# Designing a minibinder along a strand edge of Regenerating islet-derived protein 4

A tyrosine on an exposed strand marks this site on Regenerating islet-derived protein 4, offering both a ring to pack against and a backbone to pair with. Beside it runs a helix bearing a valine, a lysine and further tyrosines. Every structure and outcome here comes from computed models of the complex, not from measurement.

Target sequence: MASKGVRLLLLLSWVAGPEVLSDILRPSCAPGWFYYRSHCYGYFRKLRNWSHAELECQSYGNGSHLASVLNQKEASVISKYITGYQRNLPVWIGLHDPQKKQLWQWTDGSTNLYRRWNPRTKSEARHCAEMNPKDKFLTWNKNGCANRQHFLCKYKT

Starting 70-residue binder: QPSFVDLLYDPEEDDYFVHYFDPERGAPVFEPLSEVSGAKRAFFERLIAEARRLAGDGRALRFRVDLRRQ

Co-folded model of the target and the binder:
Amino acid sequence: MASKGVRLLLLLSWVAGPEVLSDILRPSCAPGWFYYRSHCYGYFRKLRNWSHAELECQSYGNGSHLASVLNQKEASVISKYITGYQRNLPVWIGLHDPQKKQLWQWTDGSTNLYRRWNPRTKSEARHCAEMNPKDKFLTWNKNGCANRQHFLCKYKT
Amino acid sequence: QPSFVDLLYDPEEDDYFVHYFDPERGAPVFEPLSEVSGAKRAFFERLIAEARRLAGDGRALRFRVDLRRQ
Repeated sequence: MASKGVRLLLLLSWVAGPEVLSDILRPSCAPGWFYYRSHCYGYFRKLRNWSHAELECQSYGNGSHLASVLNQKEASVISKYITGYQRNLPVWIGLHDPQKKQLWQWTDGSTNLYRRWNPRTKSEARHCAEMNPKDKFLTWNKNGCANRQHFLCKYKT
Repeated sequence: QPSFVDLLYDPEEDDYFVHYFDPERGAPVFEPLSEVSGAKRAFFERLIAEARRLAGDGRALRFRVDLRRQ
């Protein structure tokens, strides 16, 4: 009696083809990424300039980009993930100023107006945004896009 | 894949973040305990209580619980 459910699950796992197993498992996140509220996040301890980081995020598929940060709850989860695993170096996010006119936009196309600039951040010749480790990644600094930083990717599931 | 749960204490909010594999999502999940409900929340609260008892201080910033050894 108690083994009937176990036998059904074993049959599904052993006889199901790769396509059916993929649907059953429904891998909503790429390997090594974490899930939060219908999005997958990938944190990368690789040093890339902003453009190369963006291209690398896109290379993981699923419409991935450098991460947008669109509300305080999302910012808090990202902050606690990075600080909770004891990381303390700047991290590229998807906010940038491609026209060099201080007209900042998310590379993933989000039009959300949530902004958390570090009030001490300088603007001259700085057209890419990074999360500020000194404020537990809750505020953002402007930085030169050629600087090499760790980066965060994100996509919607 | 993961046979463990990470319990990350946030002393500023006096709250925990949980990092665990969720079979329903098919992915590792990272979220604050305050956003977890039902039996899943009760399970993590019991793990936290046991981890704090074993640590003796209750201020450790990260606990990893190996679910295979429970």

The binder lays its third strand along target Tyr35, while its first two strands cover the helix from Val77 to Tyr85. Each trial edits the working design, meaning the best binder so far, and is compared with it.

## Target Tyr85 and the Ser28 loop

Trial 1 makes D6E+R25E. Binder Asp6 packs against target Tyr85 and hydrogen-bonds to it, while binder Arg25 does the same with target Tyr35 and also makes a backbone hydrogen bond to target Ser28. The pair is computed to be strongly unfavorable. No reliable pose emerges, so the longer acid and the charge reversal remain equally possible causes.

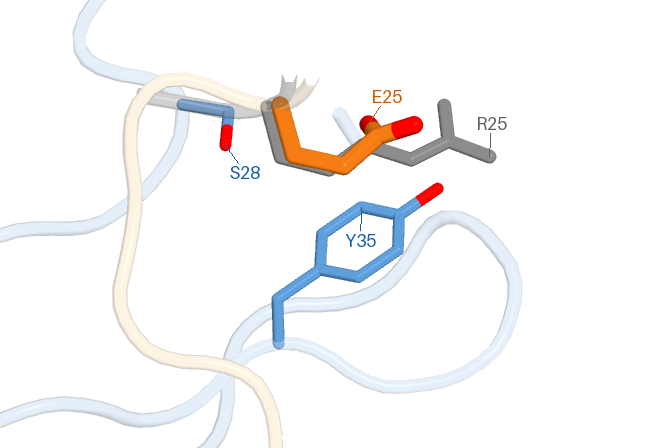
R25E near target Ser28 and Tyr35, with the old side chain gray, the new one orange and target residues blue. Throughout, dashed lines are the polar contacts of just the one model drawn; the description keeps to bonds found in a majority of the models.

Trial 2, F17V+A27L, changes binder Phe17, which rests on target Val77 and Lys80, and binder Ala27, which sits against target Cys29. The computed effect is again very unfavorable, and the model cannot place the binder with confidence. Valine may be too short to cover the helix, or leucine too large for the alanine's spot.

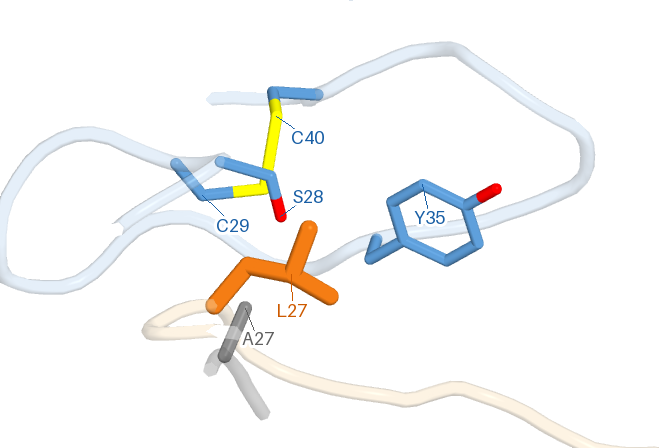
A27L beside target Ser28, Cys29, Tyr35 and Cys40.

In trial 3, H19L+R25E, the charge reversal next to target Tyr35 has a new partner. Binder His19 lies against target Tyr81 and Tyr85 and hydrogen-bonds to the latter. This combination is computed to be unfavorable, with no dependable pose. Leucine cannot make the histidine's hydrogen bond, although Glu25 could also be responsible.

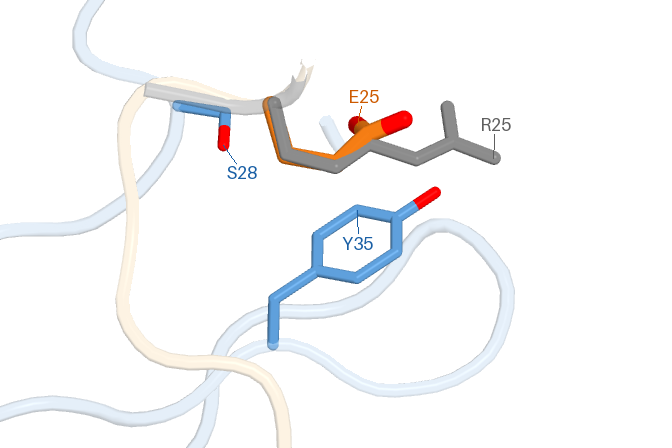
R25E with target Ser28 and Tyr35.

Trial 4 removes two acids with D6L+D10Q: binder Asp6, at target Tyr85, and binder Asp10, which packs on target Lys80 and forms a salt bridge with it. The prediction is unfavorable and the binder's placement uncertain. Leucine has no side-chain hydrogen-bonding group and glutamine has no charge, so either edit could weaken the hold on the helix.

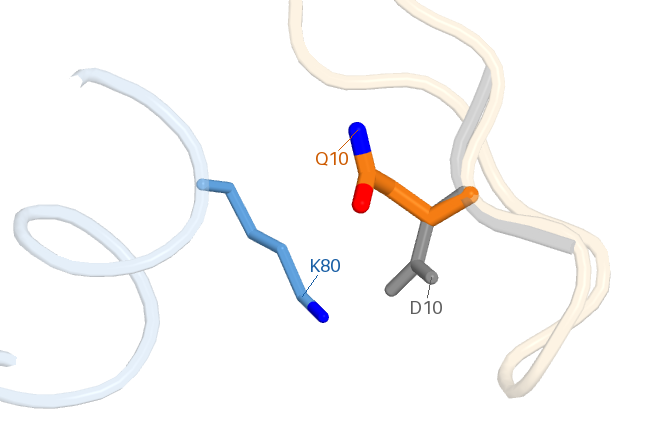
D10Q next to target Lys80.

Trial 5 is D6W+E31L, replacing binder Asp6 at target Tyr85 and binder Glu31, which leans on target Tyr36. It is computed to be unfavorable. In a shifted pose, binder Leu31 still meets target Tyr36, but binder Trp6 finds no steady partner. Binder Arg25 gains a backbone-to-backbone hydrogen bond with target Ser28, and binder Phe43 reaches target Trp14. These gains apparently do not offset the lost Tyr85 contact or other costs of the move.

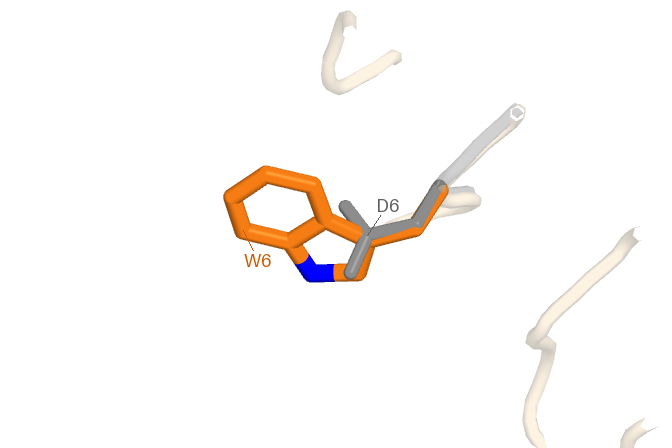
D6W, with no target residue close enough to be drawn.

## The face of the target helix and its flanks

Trial 6, F30L+E35L, alters two well-connected residues. Binder Phe30 nestles among target Phe34, Val77, Lys80 and Tyr81 while its backbone pairs with target Tyr35. Binder Glu35 packs and hydrogen-bonds with target Tyr36 and forms a salt bridge with target Arg37. The computed result is highly unfavorable, without a trustworthy pose. Leucine may fill the aromatic patch less well than a flat ring, and at position 35 it cannot supply the polar contacts.

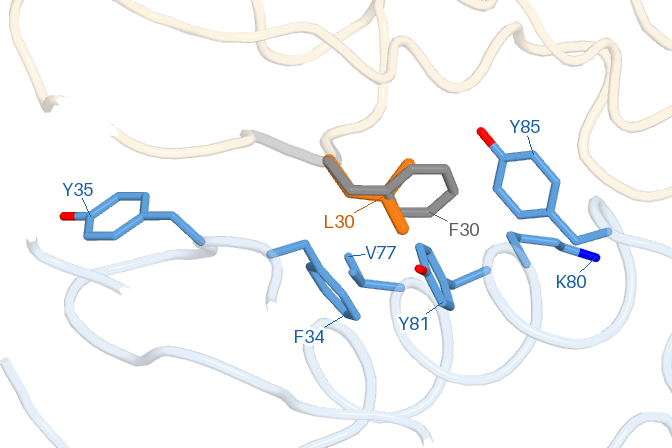
F30L among target Phe34, Tyr35, Val77, Lys80, Tyr81 and Tyr85.

Trial 7 applies E12R+R25Y. Binder Glu12 forms salt bridges with target Lys80 and Lys136, and binder Arg25 engages target Ser28 and Tyr35. The change is computed to be unfavorable. Binder Arg12 only grazes target Leu138, and binder Tyr25 keeps the packing on target Tyr35 without the hydrogen bonds. As the pose moves, binder Glu13 gains a hydrogen bond to target Ser76, but binder Leu8 leaves target Gly84 and binder His19 leaves target Tyr81. A positive charge facing lysines is a plausible contributor.

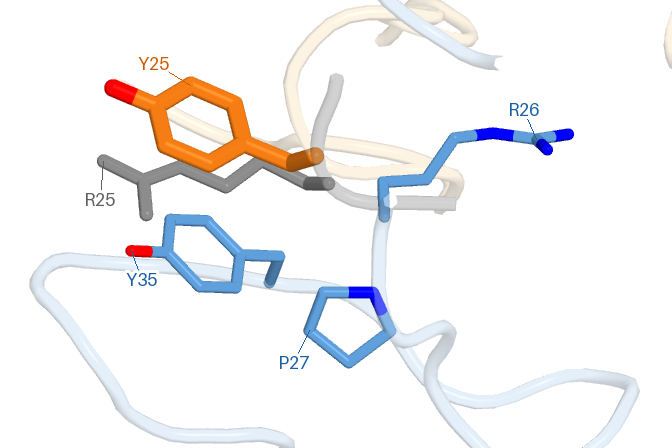
R25Y near target Arg26, Pro27 and Tyr35.

Trial 8, F30Q+E35I, returns to the binder's ring beside target Phe34 and its acid beside target Arg37. Modelling finds this strongly unfavorable and yields no convincing complex. Glutamine brings a polar amide to a largely hydrophobic patch, while isoleucine, like leucine before it, cannot form the salt bridge.

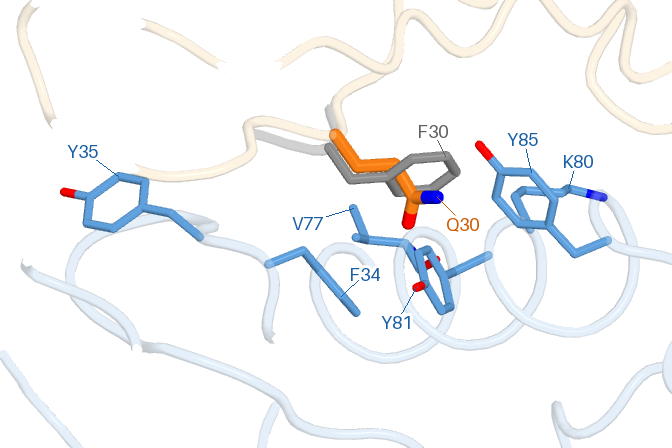
F30Q facing target Phe34, Val77, Lys80 and Tyr81.

Trial 9 makes L8A+R62D at the end of the helix, where binder Leu8 covers target Gly84 and Tyr85 and binder Arg62 lies against target Tyr85. The edits are computed to be very unfavorable, and the pose is unresolved. Both shorten a side chain, which may leave the tyrosine poorly covered.

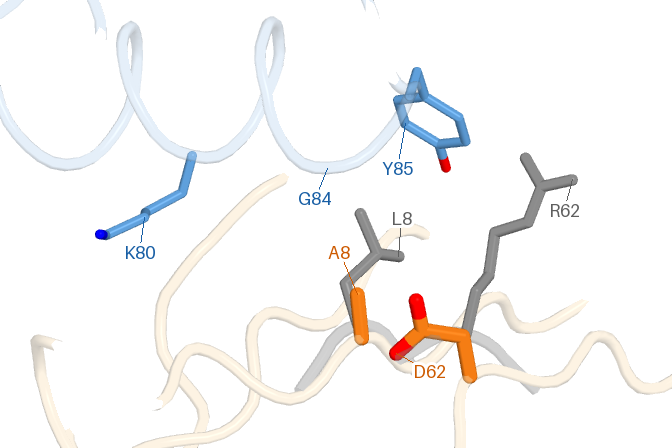
R62D and L8A around target Lys80, Gly84 and Tyr85.

In trial 10, E12Y+F30H, the binder exchanges the acid that reaches target Lys80 and Lys136, along with the phenyl ring beside target Phe34. The predicted outcome is heavily unfavorable, with no settled placement. Tyrosine cannot replace the charge, and histidine's smaller, more polar ring may suit the patch poorly.

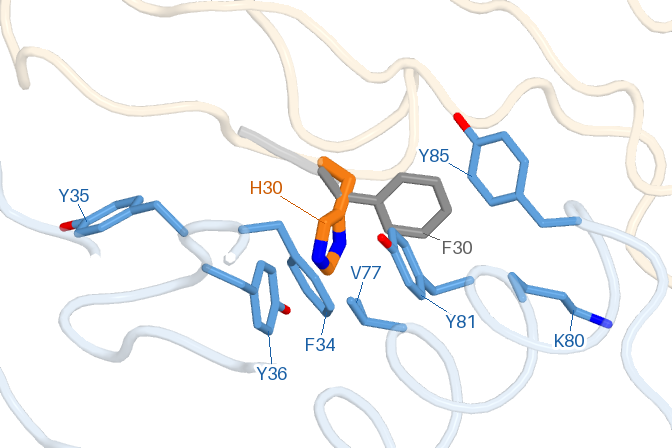
F30H with target Phe34, Val77, Lys80 and Tyr81 nearby.

Trial 11, D10H+F17W, changes binder Asp10, a salt-bridge partner of target Lys80, and binder Phe17, which packs on that lysine and target Val77. This is computed to be strongly unfavorable. With no credible pose to inspect, the lost charge and the bulk of tryptophan are both only possible explanations.

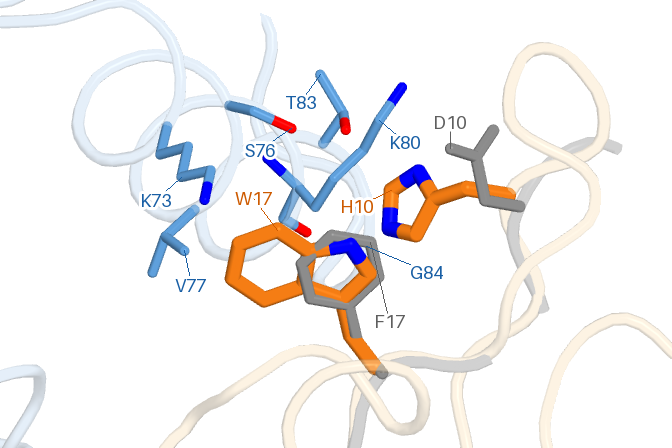
F17W and D10H along target Lys73, Ser76, Val77 and Lys80.

## The strand edge at target Tyr35 and its neighbors

Trial 12 introduces P28Y+F30W. Binder Pro28 and Phe30 both make backbone hydrogen bonds with target Tyr35, and Phe30 also fills the patch between strand and helix. The calculation is very unfavorable and gives no reliable arrangement. Larger rings could crowd the strand pairing. Every replacement of Phe30 has now fared badly, which suggests a close fit, though each came with a second edit.

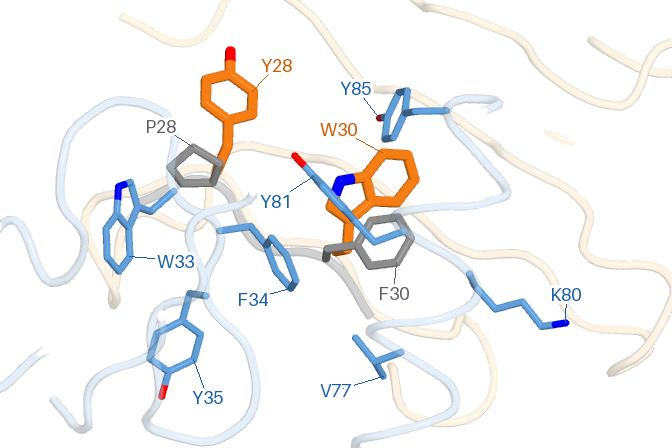
F30W and P28Y near target Trp33, Phe34, Tyr35 and Tyr81.

Trial 13, H19V+R25E, replaces binder His19 at target Tyr81 and Tyr85 and binder Arg25 at target Ser28 and Tyr35. It is computed to be strongly unfavorable, again without a secure pose. Only position 19 differs from trial 3, where the setback is smaller, so short, branched valine may cover the tyrosines less well than leucine.

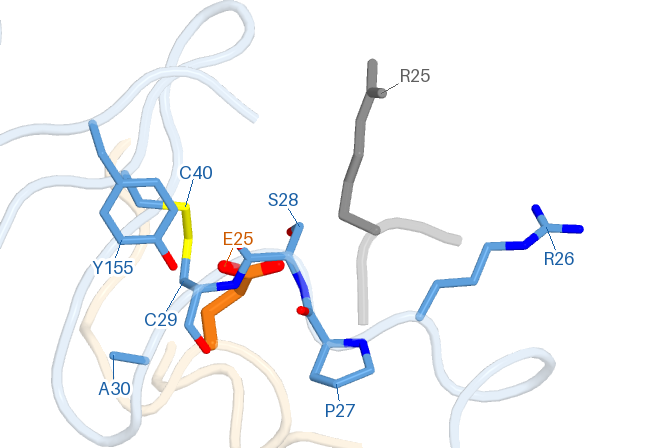
R25E beside target Arg26, Pro27, Ser28 and Cys29.

Trial 14 makes F17Y+R25K, changing the binder's ring on target Val77 and Lys80 and its arginine at target Ser28 and Tyr35. The pair is computed to be favorable, and both edits enter the working design. The pose shifts, with binder Tyr17 keeping the phenylalanine's packing. Binder Lys25 retains the backbone hydrogen bond to target Ser28 and the packing on target Tyr35, but drops the hydrogen bond to that tyrosine. Preserving ring size and positive charge may explain why the edits are tolerated, but the contacts do not explain the gain.

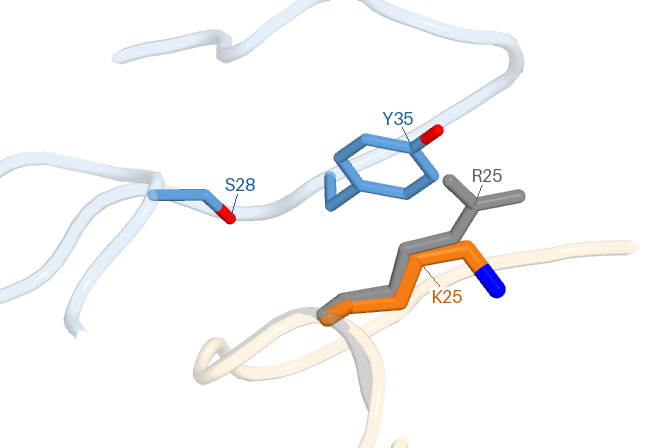
R25K with target Ser28 and Tyr35.

Trial 15 is F21Y+P28Q. In the working design, binder Phe21 touches target Leu25, and binder Pro28 pairs through its backbone with target Tyr35. The computed effect is strongly favorable, so both edits are carried forward. The pose moves again: binder Tyr21 has no steady target contact, and binder Gln28 keeps the backbone bond. Proline lacks a backbone NH and fits poorly in many strands, so glutamine may allow a more regular strand without the bulk of the tyrosine tried earlier. Neither edit is tested alone, however.

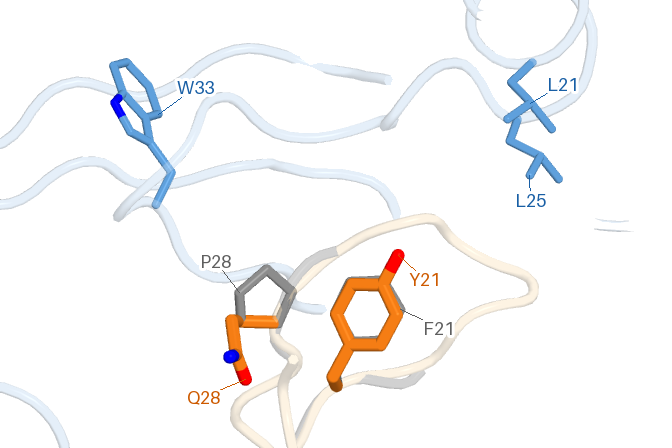
P28Q and F21Y near target Leu21, Leu25 and Trp33.

Trial 16, Q28E+A39E, changes binder Gln28, paired with target Tyr35, and binder Ala39, a helix residue with no steady target contact. It is computed to be unfavorable, and neither edit is kept. Although the pose shifts, binder Glu28 retains the backbone bond and binder Glu39 stays clear of the target. The contacts offer no explanation, but added negative charge is one possibility.

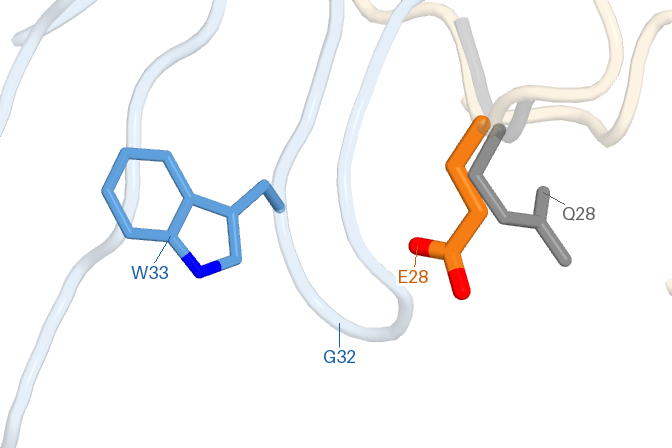
Q28E beside target Gly32 and Trp33.

## What this target wants from a binder

The best design overall comes from trial 15 and carries F17Y+F21Y+R25K+P28Q. Its interface is modelled with confidence, and its predicted binding is much more favorable than that of the starting binder.

Final binder: QPSFVDLLYDPEEDDYYVHYYDPEKGAQVFEPLSEVSGAKRAFFERLIAEARRLAGDGRALRFRVDLRRQ

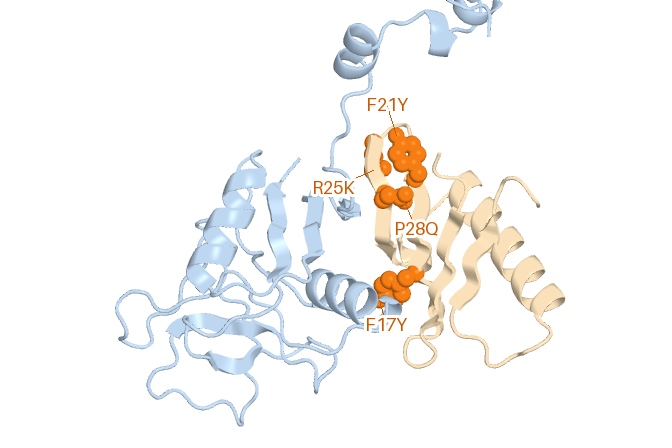
The final complex, with the target pale blue, the binder pale orange and side chains that differ from the start as orange spheres.

Because the edits came in pairs, preferences at single positions are inferences. The predictions favor a binder strand that pairs with target Tyr35 through positions 28 and 30, with glutamine at 28 and phenylalanine at 30 to fill the patch formed by target Phe34, Val77, Lys80 and Tyr81. Alongside, they favor a small binder Ala27 against target Cys29, binder Val29 on target Tyr35, and a long, positive residue such as binder Lys25 by target Ser28 and Tyr35.

Over the helix, the models favor a six-membered aromatic ring at binder position 17 on target Val77 and Lys80, and binder Leu8 over target Gly84. Target Tyr85 takes hydrogen bonds from binder Asp6 and His19, with binder Arg62 packed against it. Acids meet the target's positive charges: binder Asp10 with Lys80, binder Glu12 with Lys136, and binder Glu35 with Arg37. Binder Glu31 and Glu35 also cover target Tyr36.

The predictions argue against removing those salt bridges, replacing binder Phe30, making position 17 much smaller or larger, or stripping the polar and packing partners from target Tyr85. They also disfavor acids at binder position 25 and, more tentatively, at 28.